# Side-chain choices in a minibinder for bacterial tRNA-specific adenosine deaminase

Target, tRNA-specific adenosine deaminase: MRQLTYSDTQRHYMQEALFEADQAGLIGEVPIGAVIVHDGQIIGRGHNLREHANDATLHAEIRAIEEACATLRSWRLEDCEMYVTIEPCLMCSGAIINSRIPVVYYGARDPKAGAVDSLYETLTDDRLNHKVKVYEGLLAKESGERLVSFFKAARQRAKAAKKARRAAQKAATDKTLDSPEKS

Starting binder: MSEEGEERLAKVVARGPEGFKPVELYPLVRTEEEAREVAKRSVRRRLKFRGYSEERIEREAEEAEKKAEVEFLTPEEQREDEREFRREYRRRR

Computed backbone of the complex, before any changes:
């Protein structure tokens, strides 16, 4: 199904976020990616790195924000927009608000952890001192397919690893029984 | 052919009870009915977070569905929506 609402430029930036997601997937991280655009140029990129860095905060959005801030030499990203493949979680929503990003495009929803529309409405809460315009569904099918494939493969690897561990334990037990010791 | 309708970006203005600012939401949906359900869900959630009674929540959510403003956007209209928001944002800071 073709998305007719978004422009080729917006699709291009989300495709760049999907490229980042693919880099995470290649190293066994959840395939989530983000880019931050300023004046038509990507100035920050990120993909999930939580497992490899042993850091619970290294989500795609956080890394993209850190890079964009370094590029602009500012904590304020007021003239930027973010493209992220999956609905931001609670932590990342806070980072978006704190960095003053005014516009966010996201792809697929995250019903288990999404804080923009799934579990919460953080970015549009009128009690906060920063408003974010949020656009949903940009290349959502592509984002969602990556997640489905990733978790299916992870389940299959976990099942195979469990089977292999049980087989190794059985072989070790059999070897012990087959090798009575004499000095 | 996409007989269930293509998903399209909708601008949904969800209006809660007096004292709540309208919220603009931009779901990707197939029908106006789906878009109005987004408004209903949003108002229900906002009132729940503020501790309203379940009876009041459901009454206000039903009203929010009825009074939601729904407009499906073309790419040009979405870009103009973004530009207008940025202009307003810059004027306030």
């Amino acid at each position: 199904m073709r998305q007719l609402t978004y422009s080729d430029t917006q699709r291009h930036y989300m495709q760049e976020a999907l490229f980042e997601a693919d880099q995470a997937g290649l190293i066994g991280e959840v395939p989530i990616g983000a880019v931050i655009v300023h004046d038509g140029q990507i100035i920050g990129r990120g993909h999930n790195l939580r497992e490899h860095a042993n850091d619970a905060t290294l989500h795609a959005e956080i890394r993209a924000i850190e890079e964009a801030c370094a590029t602009l030499r500012s904590w304020r990203l007021e003239d930027c927009e973010m493209y992220v493949t999956i609905e931001p979680c609670l932590m990342c929503s806070g980072a978006i608000i704190n960095s003053r990003i005014p516009v966010v495009y996201y792809g697929a929803r995250d019903p288990k952890a999404g804080a923009v529309d799934s579990l919460y409405e953080t970015l549009t809460d009128d009690r906060l001192n920063h408003k974010v315009k949020v656009y949903e569904g940009l290349l959502a099918k592509e984002s969602g397919e990556r997640l489905v494939s990733f978790f299916k493969a992870a389940r299959q690897r976990a099942k195979a690893a469990k089977k292999a561990r049980r087989a190794a334990q059985k072989a070790a037990t059999d070897k012990t029984l087959d090798s009575p010791e004499k000095s | 052919m996409s007989e269930e309708g293509e998903e399209r970006l909708a601008k949904v203005v969800a209006r809660g009870p007096e004292g709540f600012k309208p919220v603009e939401l931009y779901p990707l949906v197939r029908t106006e009915e789906e878009a109005r359900e987004v408004a209903k869900r949003s108002v229900r959630r906002r009132l729940k977070f503020r501790g309203y009674s379940e009876e009041r929540i459901e009454r206000e959510a039903e009203e929010a569905e009825k009074k939601a403003e729904v407009e499906f956007l073309t790419p040009e209209e979405q870009r103009e929506d973004e530009r207008e928001f940025r202009r307003e944002y810059r004027r306030r800071r």

All structures and effects of sequence changes described here are computed predictions, not measurements.

## 1. K21H, P27N, R50N

Binder Lys21 contacts target Asp126, while Pro27 only grazes the target. Binder Arg50 forms a salt bridge with Asp126 and rests against target Arg127. The mutant ranks far worse than the starting design, which remains the incumbent. It cannot be placed reliably on the target; losing the charge that pairs with Asp126 may contribute.

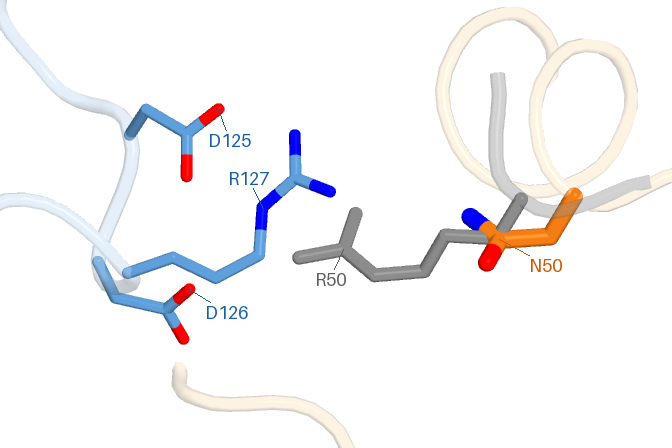
R50N overlaid on the earlier pose, with the old side chain gray, the new one orange, and target Asp125, Asp126 and Arg127 blue. Dashes in these pictures mark polar contacts in a single prediction; the text counts only contacts that most of the models share.

## 2. S2M, R30W, R86M

Binder loop residues Ser2 and Arg30 make no lasting contact. Arg86, in helix 3, pairs with target Glu81, hydrogen-bonds to the Cys80 backbone and touches Val103. These replacements are predicted to stabilize the complex, and all three enter the incumbent. Met86 lies against target Pro102 and Val103, suggesting that a flexible nonpolar chain suits this patch, although its effect is not isolated.

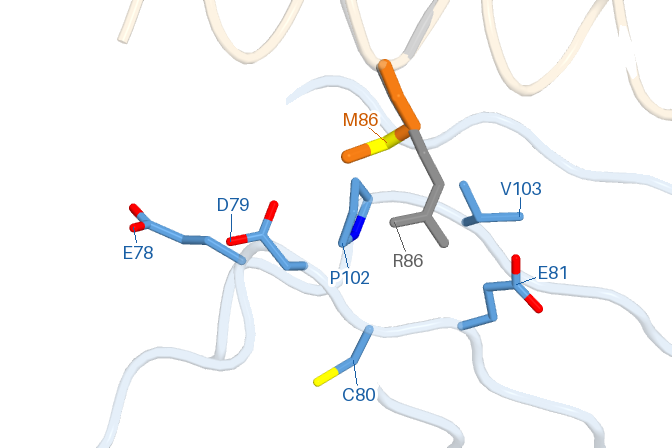
R86M beside target Cys80, Glu81, Pro102 and Val103.

## 3. R41K, F85E

Binder Arg41 pairs with target Asp117 near Arg109, and binder Phe85 covers target Pro102, Val103 and Lys133. Predicted binding falls sharply, so the incumbent stays. No dependable arrangement emerges. Burying a carboxylate against nonpolar groups is probably costly, but R41K may share responsibility.

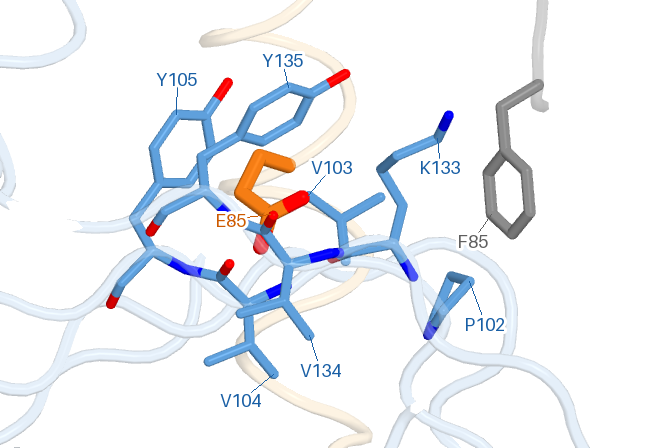
F85E overlaid on the earlier pose, near target Pro102, Val103 and Lys133.

## 4. D81I, E82I

In binder helix 3, Asp81 pairs with target Lys133 and hydrogen-bonds to Tyr135; its neighbor Glu82 bonds to target Tyr105 and Tyr135. The mutant ranks far below the incumbent. Its position is uncertain, plausibly because isoleucine side chains supply neither charge nor hydrogen bonds.

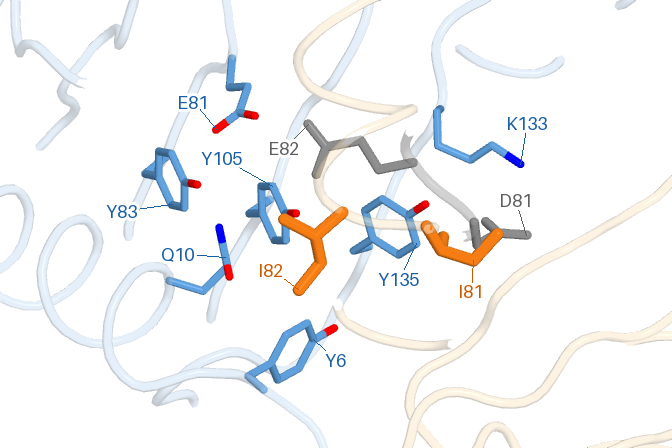
D81I and E82I overlaid on the earlier pose, facing target Tyr105, Lys133 and Tyr135.

## 5. L28V, R45K

Binder loop residue Leu28 touches target Thr5 and Gly137. Arg45, in binder helix 1, hydrogen-bonds to the target backbone at Asp117 and Ser118. The pair is predicted to boost binding and is carried forward. Val28 keeps the same partners, while Lys45 forms salt bridges with both Asp117 and Glu121 of the target. The shorter cation may fit better between these acids, though either replacement could account for the gain.

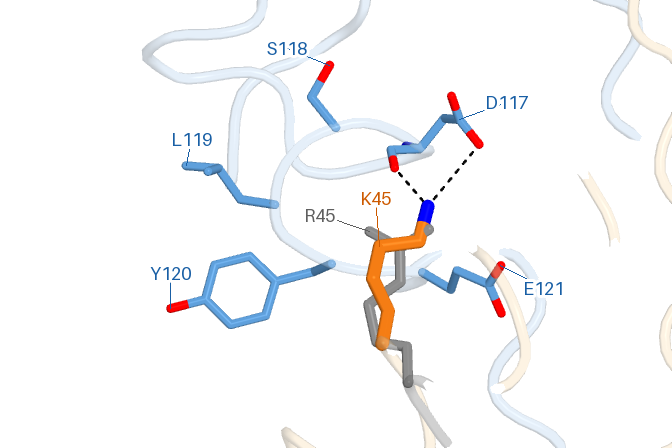
R45K with target Asp117, Ser118 and Glu121.

## 6. R41K, L73T

Binder Arg41 now merely sits near the similarly charged target Arg109, and binder Leu73 has no regular partner. The replacements are predicted to destabilize the complex greatly and are dropped. Neither new residue engages the target steadily. Binder Lys45 loses its salt bridge to target Asp117, but the local contacts do not explain so large an effect.

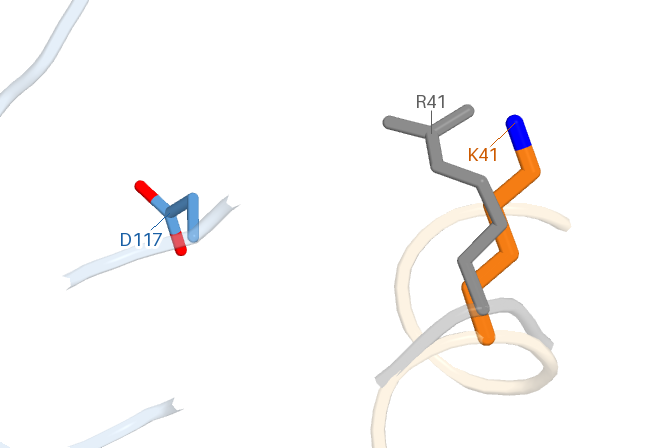
R41K near target Asp117.

## 7. R46K, M86Y

Binder Arg46 pairs with target Asp126 and touches Glu121; binder Met86 covers target Pro102 and Val103. This mutant ranks worse than the incumbent. Lys46 pairs with Glu121 instead, and Tyr86 keeps the packing while bonding to the target Cys80 backbone. Arg86 makes that bond too, so it seems to offer little. The lost Asp126 pairing or the bulkier ring may be the cost.

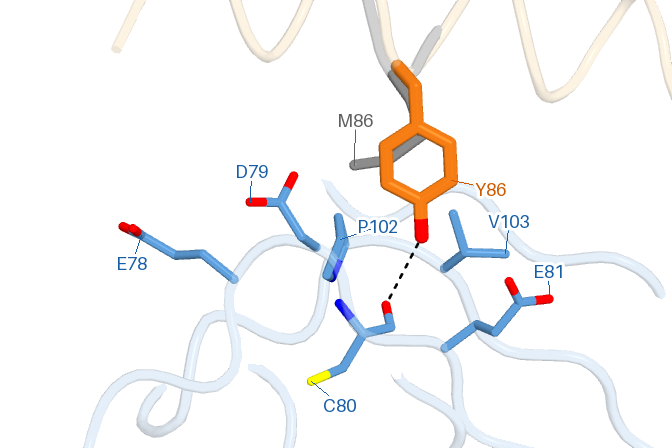
M86Y beside target Cys80, Pro102 and Val103.

## 8. L25I, F49D

Binder Leu25, in a strand, brushes target Glu121, and Phe49, in binder helix 1, leans on target Tyr120. Predicted binding is essentially unchanged, and the incumbent is retained. Ile25 stays peripheral. Asp49 gains a salt bridge to target Arg127, perhaps offsetting the lost aromatic packing and its closeness to target Asp125.

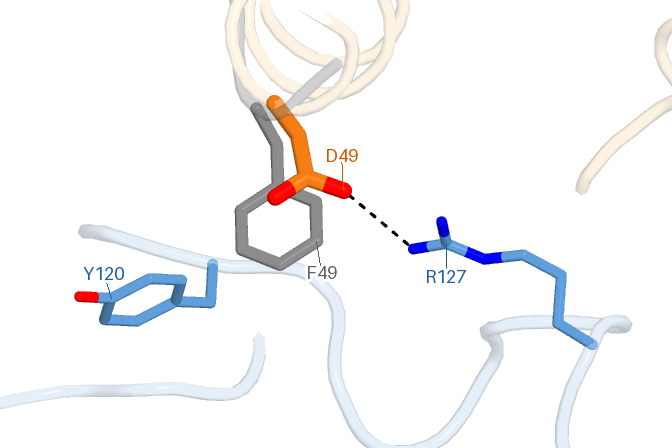
F49D with target Tyr120 and Arg127.

## 9. R8L, Y26H, R50K

Binder Arg8 skims target Thr5, and binder Arg50 pairs with target Asp126. Binder Tyr26 lies on target Lys133 and Tyr135, hydrogen-bonding to the lysine. The combination is predicted to diminish binding and is discarded. Leu8 remains marginal. His26 preserves the packing and a backbone bond to target Glu136 but loses the Lys133 bond, while Lys50 loses the salt bridge. Both side chains may be too short.

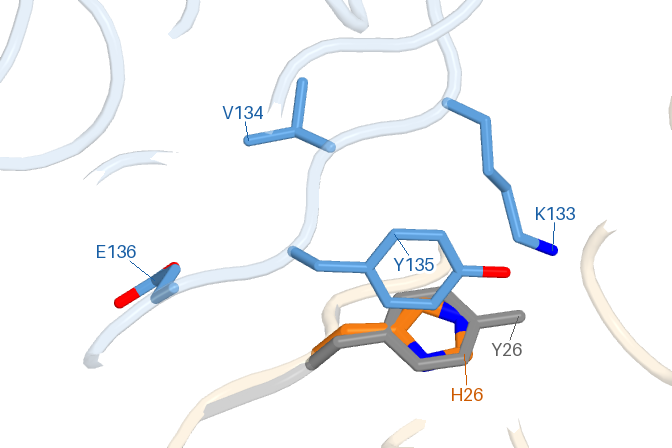
Y26H along target Lys133, Tyr135 and Glu136.

## 10. Q78N, D81N, Y89M

Binder Gln78 nestles among target Tyr6, Tyr105 and Tyr135, and binder Asp81 pairs with target Lys133. Binder Tyr89 contacts target Glu78, Pro102, His130 and the Arg100 backbone. Against the incumbent, the mutant ranks far worse. Asn78 trades a hydrogen bond with Tyr105 for one with target Gln10, Asn81 makes hydrogen bonds but no salt bridge, and Met89 hardly reaches the surface. These losses along one helix probably add up.

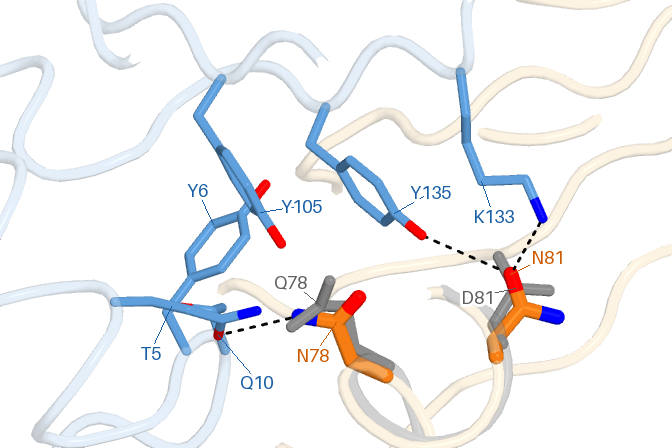
Q78N and D81N among target Gln10, Tyr105, Lys133 and Tyr135.

## 11. Q78I, F85Y

Binder Gln78 hydrogen-bonds to target Tyr105, while binder Phe85 sits on target Pro102, Val103 and Lys133. A much less stable complex is predicted, leaving the incumbent in place. Ile78 loses Tyr105, whereas Tyr85 keeps its packing and adds a bond to the target Lys131 backbone. The missing amide or the cost of burying a hydroxyl could outweigh that addition.

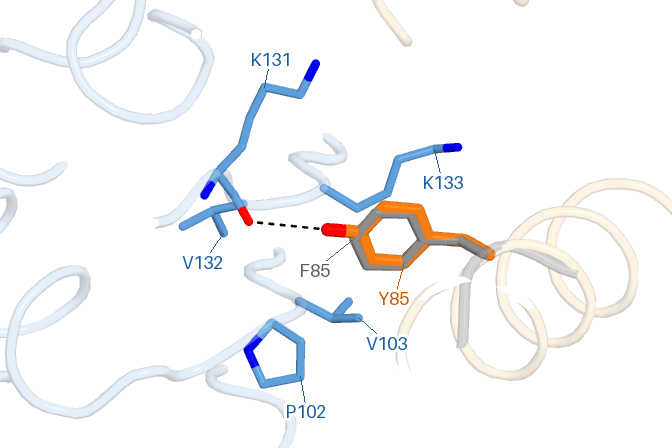
F85Y beside target Pro102, Val103, Lys131 and Lys133.

## 12. L25Y, F85V

Binder Leu25 scarcely meets target Glu121, whereas binder Phe85 spans target Pro102, Val103 and Lys133. The mutant ranks far worse and is set aside. It has no reliable placement. Valine is small and favors helices less, so hydrophobicity alone may not suffice, although Tyr25 could also interfere.

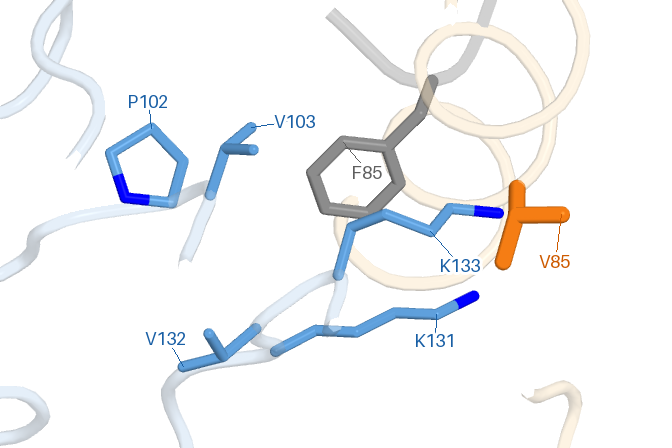
F85V overlaid on the earlier pose, near target Pro102, Val103 and Lys133.

## 13. S42D, P75L, D81E

Binder Ser42 hydrogen-bonds to target Glu121, binder Pro75 fits against target Leu4, Tyr6 and Ser7, and binder Asp81 links target Lys133 and Tyr135. Together the replacements are predicted to diminish binding greatly, and none is kept. Asp42 confronts Glu121 with a like charge, Leu75 retains only Ser7, and the binder's new Glu81 keeps Lys133 but loses Tyr135. Repulsion and poorer fit are both plausible causes.

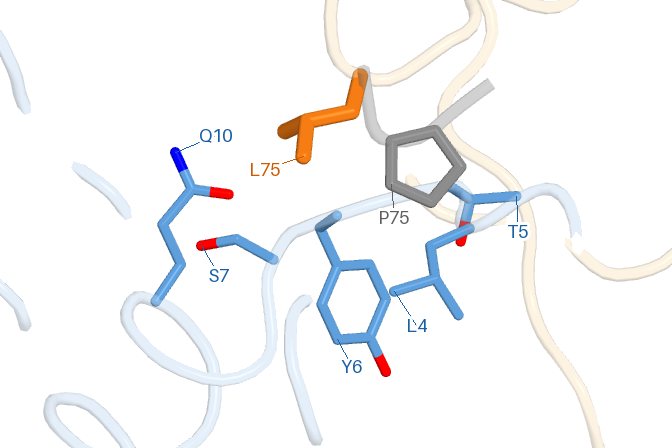
P75L against target Leu4, Tyr6 and Ser7.

## 14. E7H, E82D, R93K

Binder Glu7 grazes target Thr5, binder Glu82 reaches target Val103, Tyr105 and Tyr135, and binder Arg93 pairs with target Glu78. The incumbent ranks far better than this mutant. His7 stays peripheral, and Lys93 loses the salt bridge. Asp82 gains one with target Lys133 but gives up Val103 and Tyr105, while binder Glu24 and Tyr26 lose their bonds to that lysine. The shorter acid may disturb a shared network.

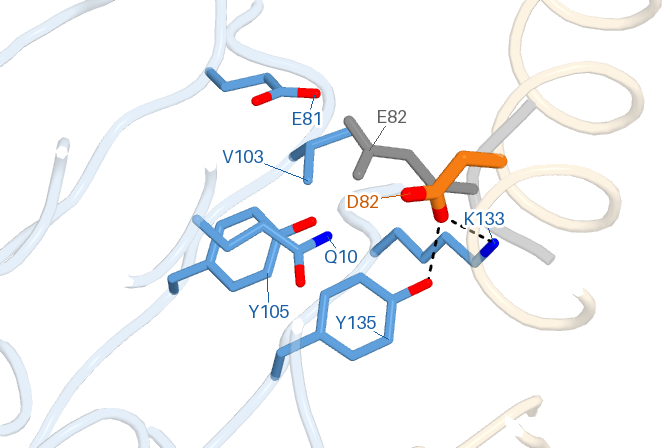
E82D among target Val103, Tyr105, Lys133 and Tyr135.

## 15. R41K, D81W, E82V

Binder Arg41 lies near target Arg109, and binder Asp81 and Glu82 together engage target Tyr105, Lys133 and Tyr135. Strong destabilization is predicted, so the incumbent stands. No trustworthy arrangement is found. Removing both acids is a likely cause, as in mutant 4, although every mutant containing R41K also fares badly.

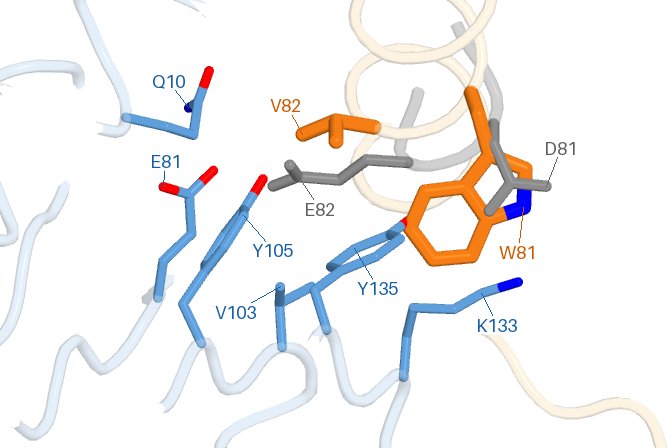
D81W and E82V overlaid on the earlier pose, facing target Tyr105, Lys133 and Tyr135.

## 16. K21L, S42L, Y89R

Binder Lys21 touches target Asp126, and binder Ser42 bonds to target Glu121. Binder Tyr89 rests on target Glu78, Pro102 and His130 and bonds to the Arg100 backbone. The mutant ranks worse and is not adopted. Both leucines touch the old partners, but Leu42 lacks the hydrogen bond. Arg89 keeps Pro102 and bonds to the Glu78 backbone, which may not compensate for losing His130 and Arg100.

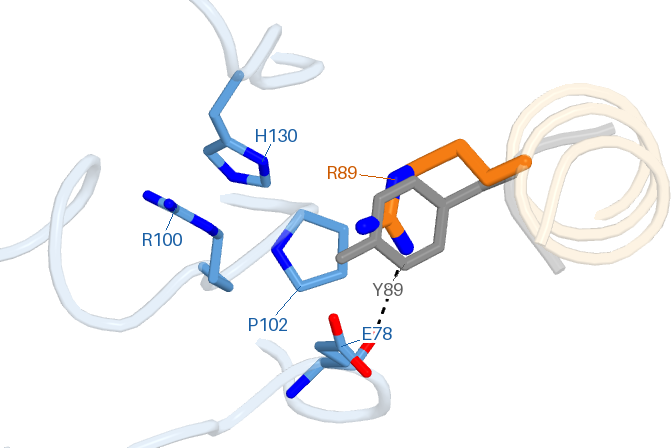
Y89R with target Glu78, Arg100, Pro102 and His130.

## The resulting design and the target's preferences

The best design overall is mutant 5, which carries S2M, L28V, R30W, R45K and R86M and ranks far better than the start.

Final binder: MMEEGEERLAKVVARGPEGFKPVELYPVVWTEEEAREVAKRSVRKRLKFRGYSEERIEREAEEAEKKAEVEFLTPEEQREDEREFMREYRRRR

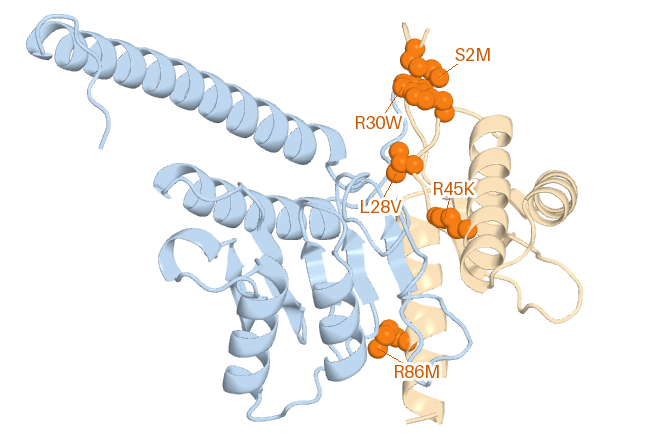
The final complex, with the target pale blue, the binder pale orange and side chains that differ from the start as orange spheres.

The final interface is predicted with confidence, but because replacements come in groups, preferences at single positions remain inferences.

On binder helix 3, the predictions favor polar side chains of the right length at Gln78, Asp81 and Glu82, facing target Tyr105, Lys133 and Tyr135. They also favor a nonpolar ring at Phe85 and a flexible hydrophobe at Met86 over target Pro102 and Val103, flanked by the binder's compact Pro75 and aromatic Tyr89.

On binder helix 1, they favor a small, neutral Ser42 and positive Lys45, Arg46 and Arg50 opposite target Asp117, Glu121 and Asp126. Binder Tyr26 supplies a ring and a hydrogen bond at target Lys133, while binder position 49 appears tolerant.

The predictions disfavor removing or resizing the binder's acids at 81 and 82, shrinking Phe85 or making it polar, and placing an acid beside target Glu121. They also disfavor designs with lysine at binder position 41, for reasons the contacts leave unclear.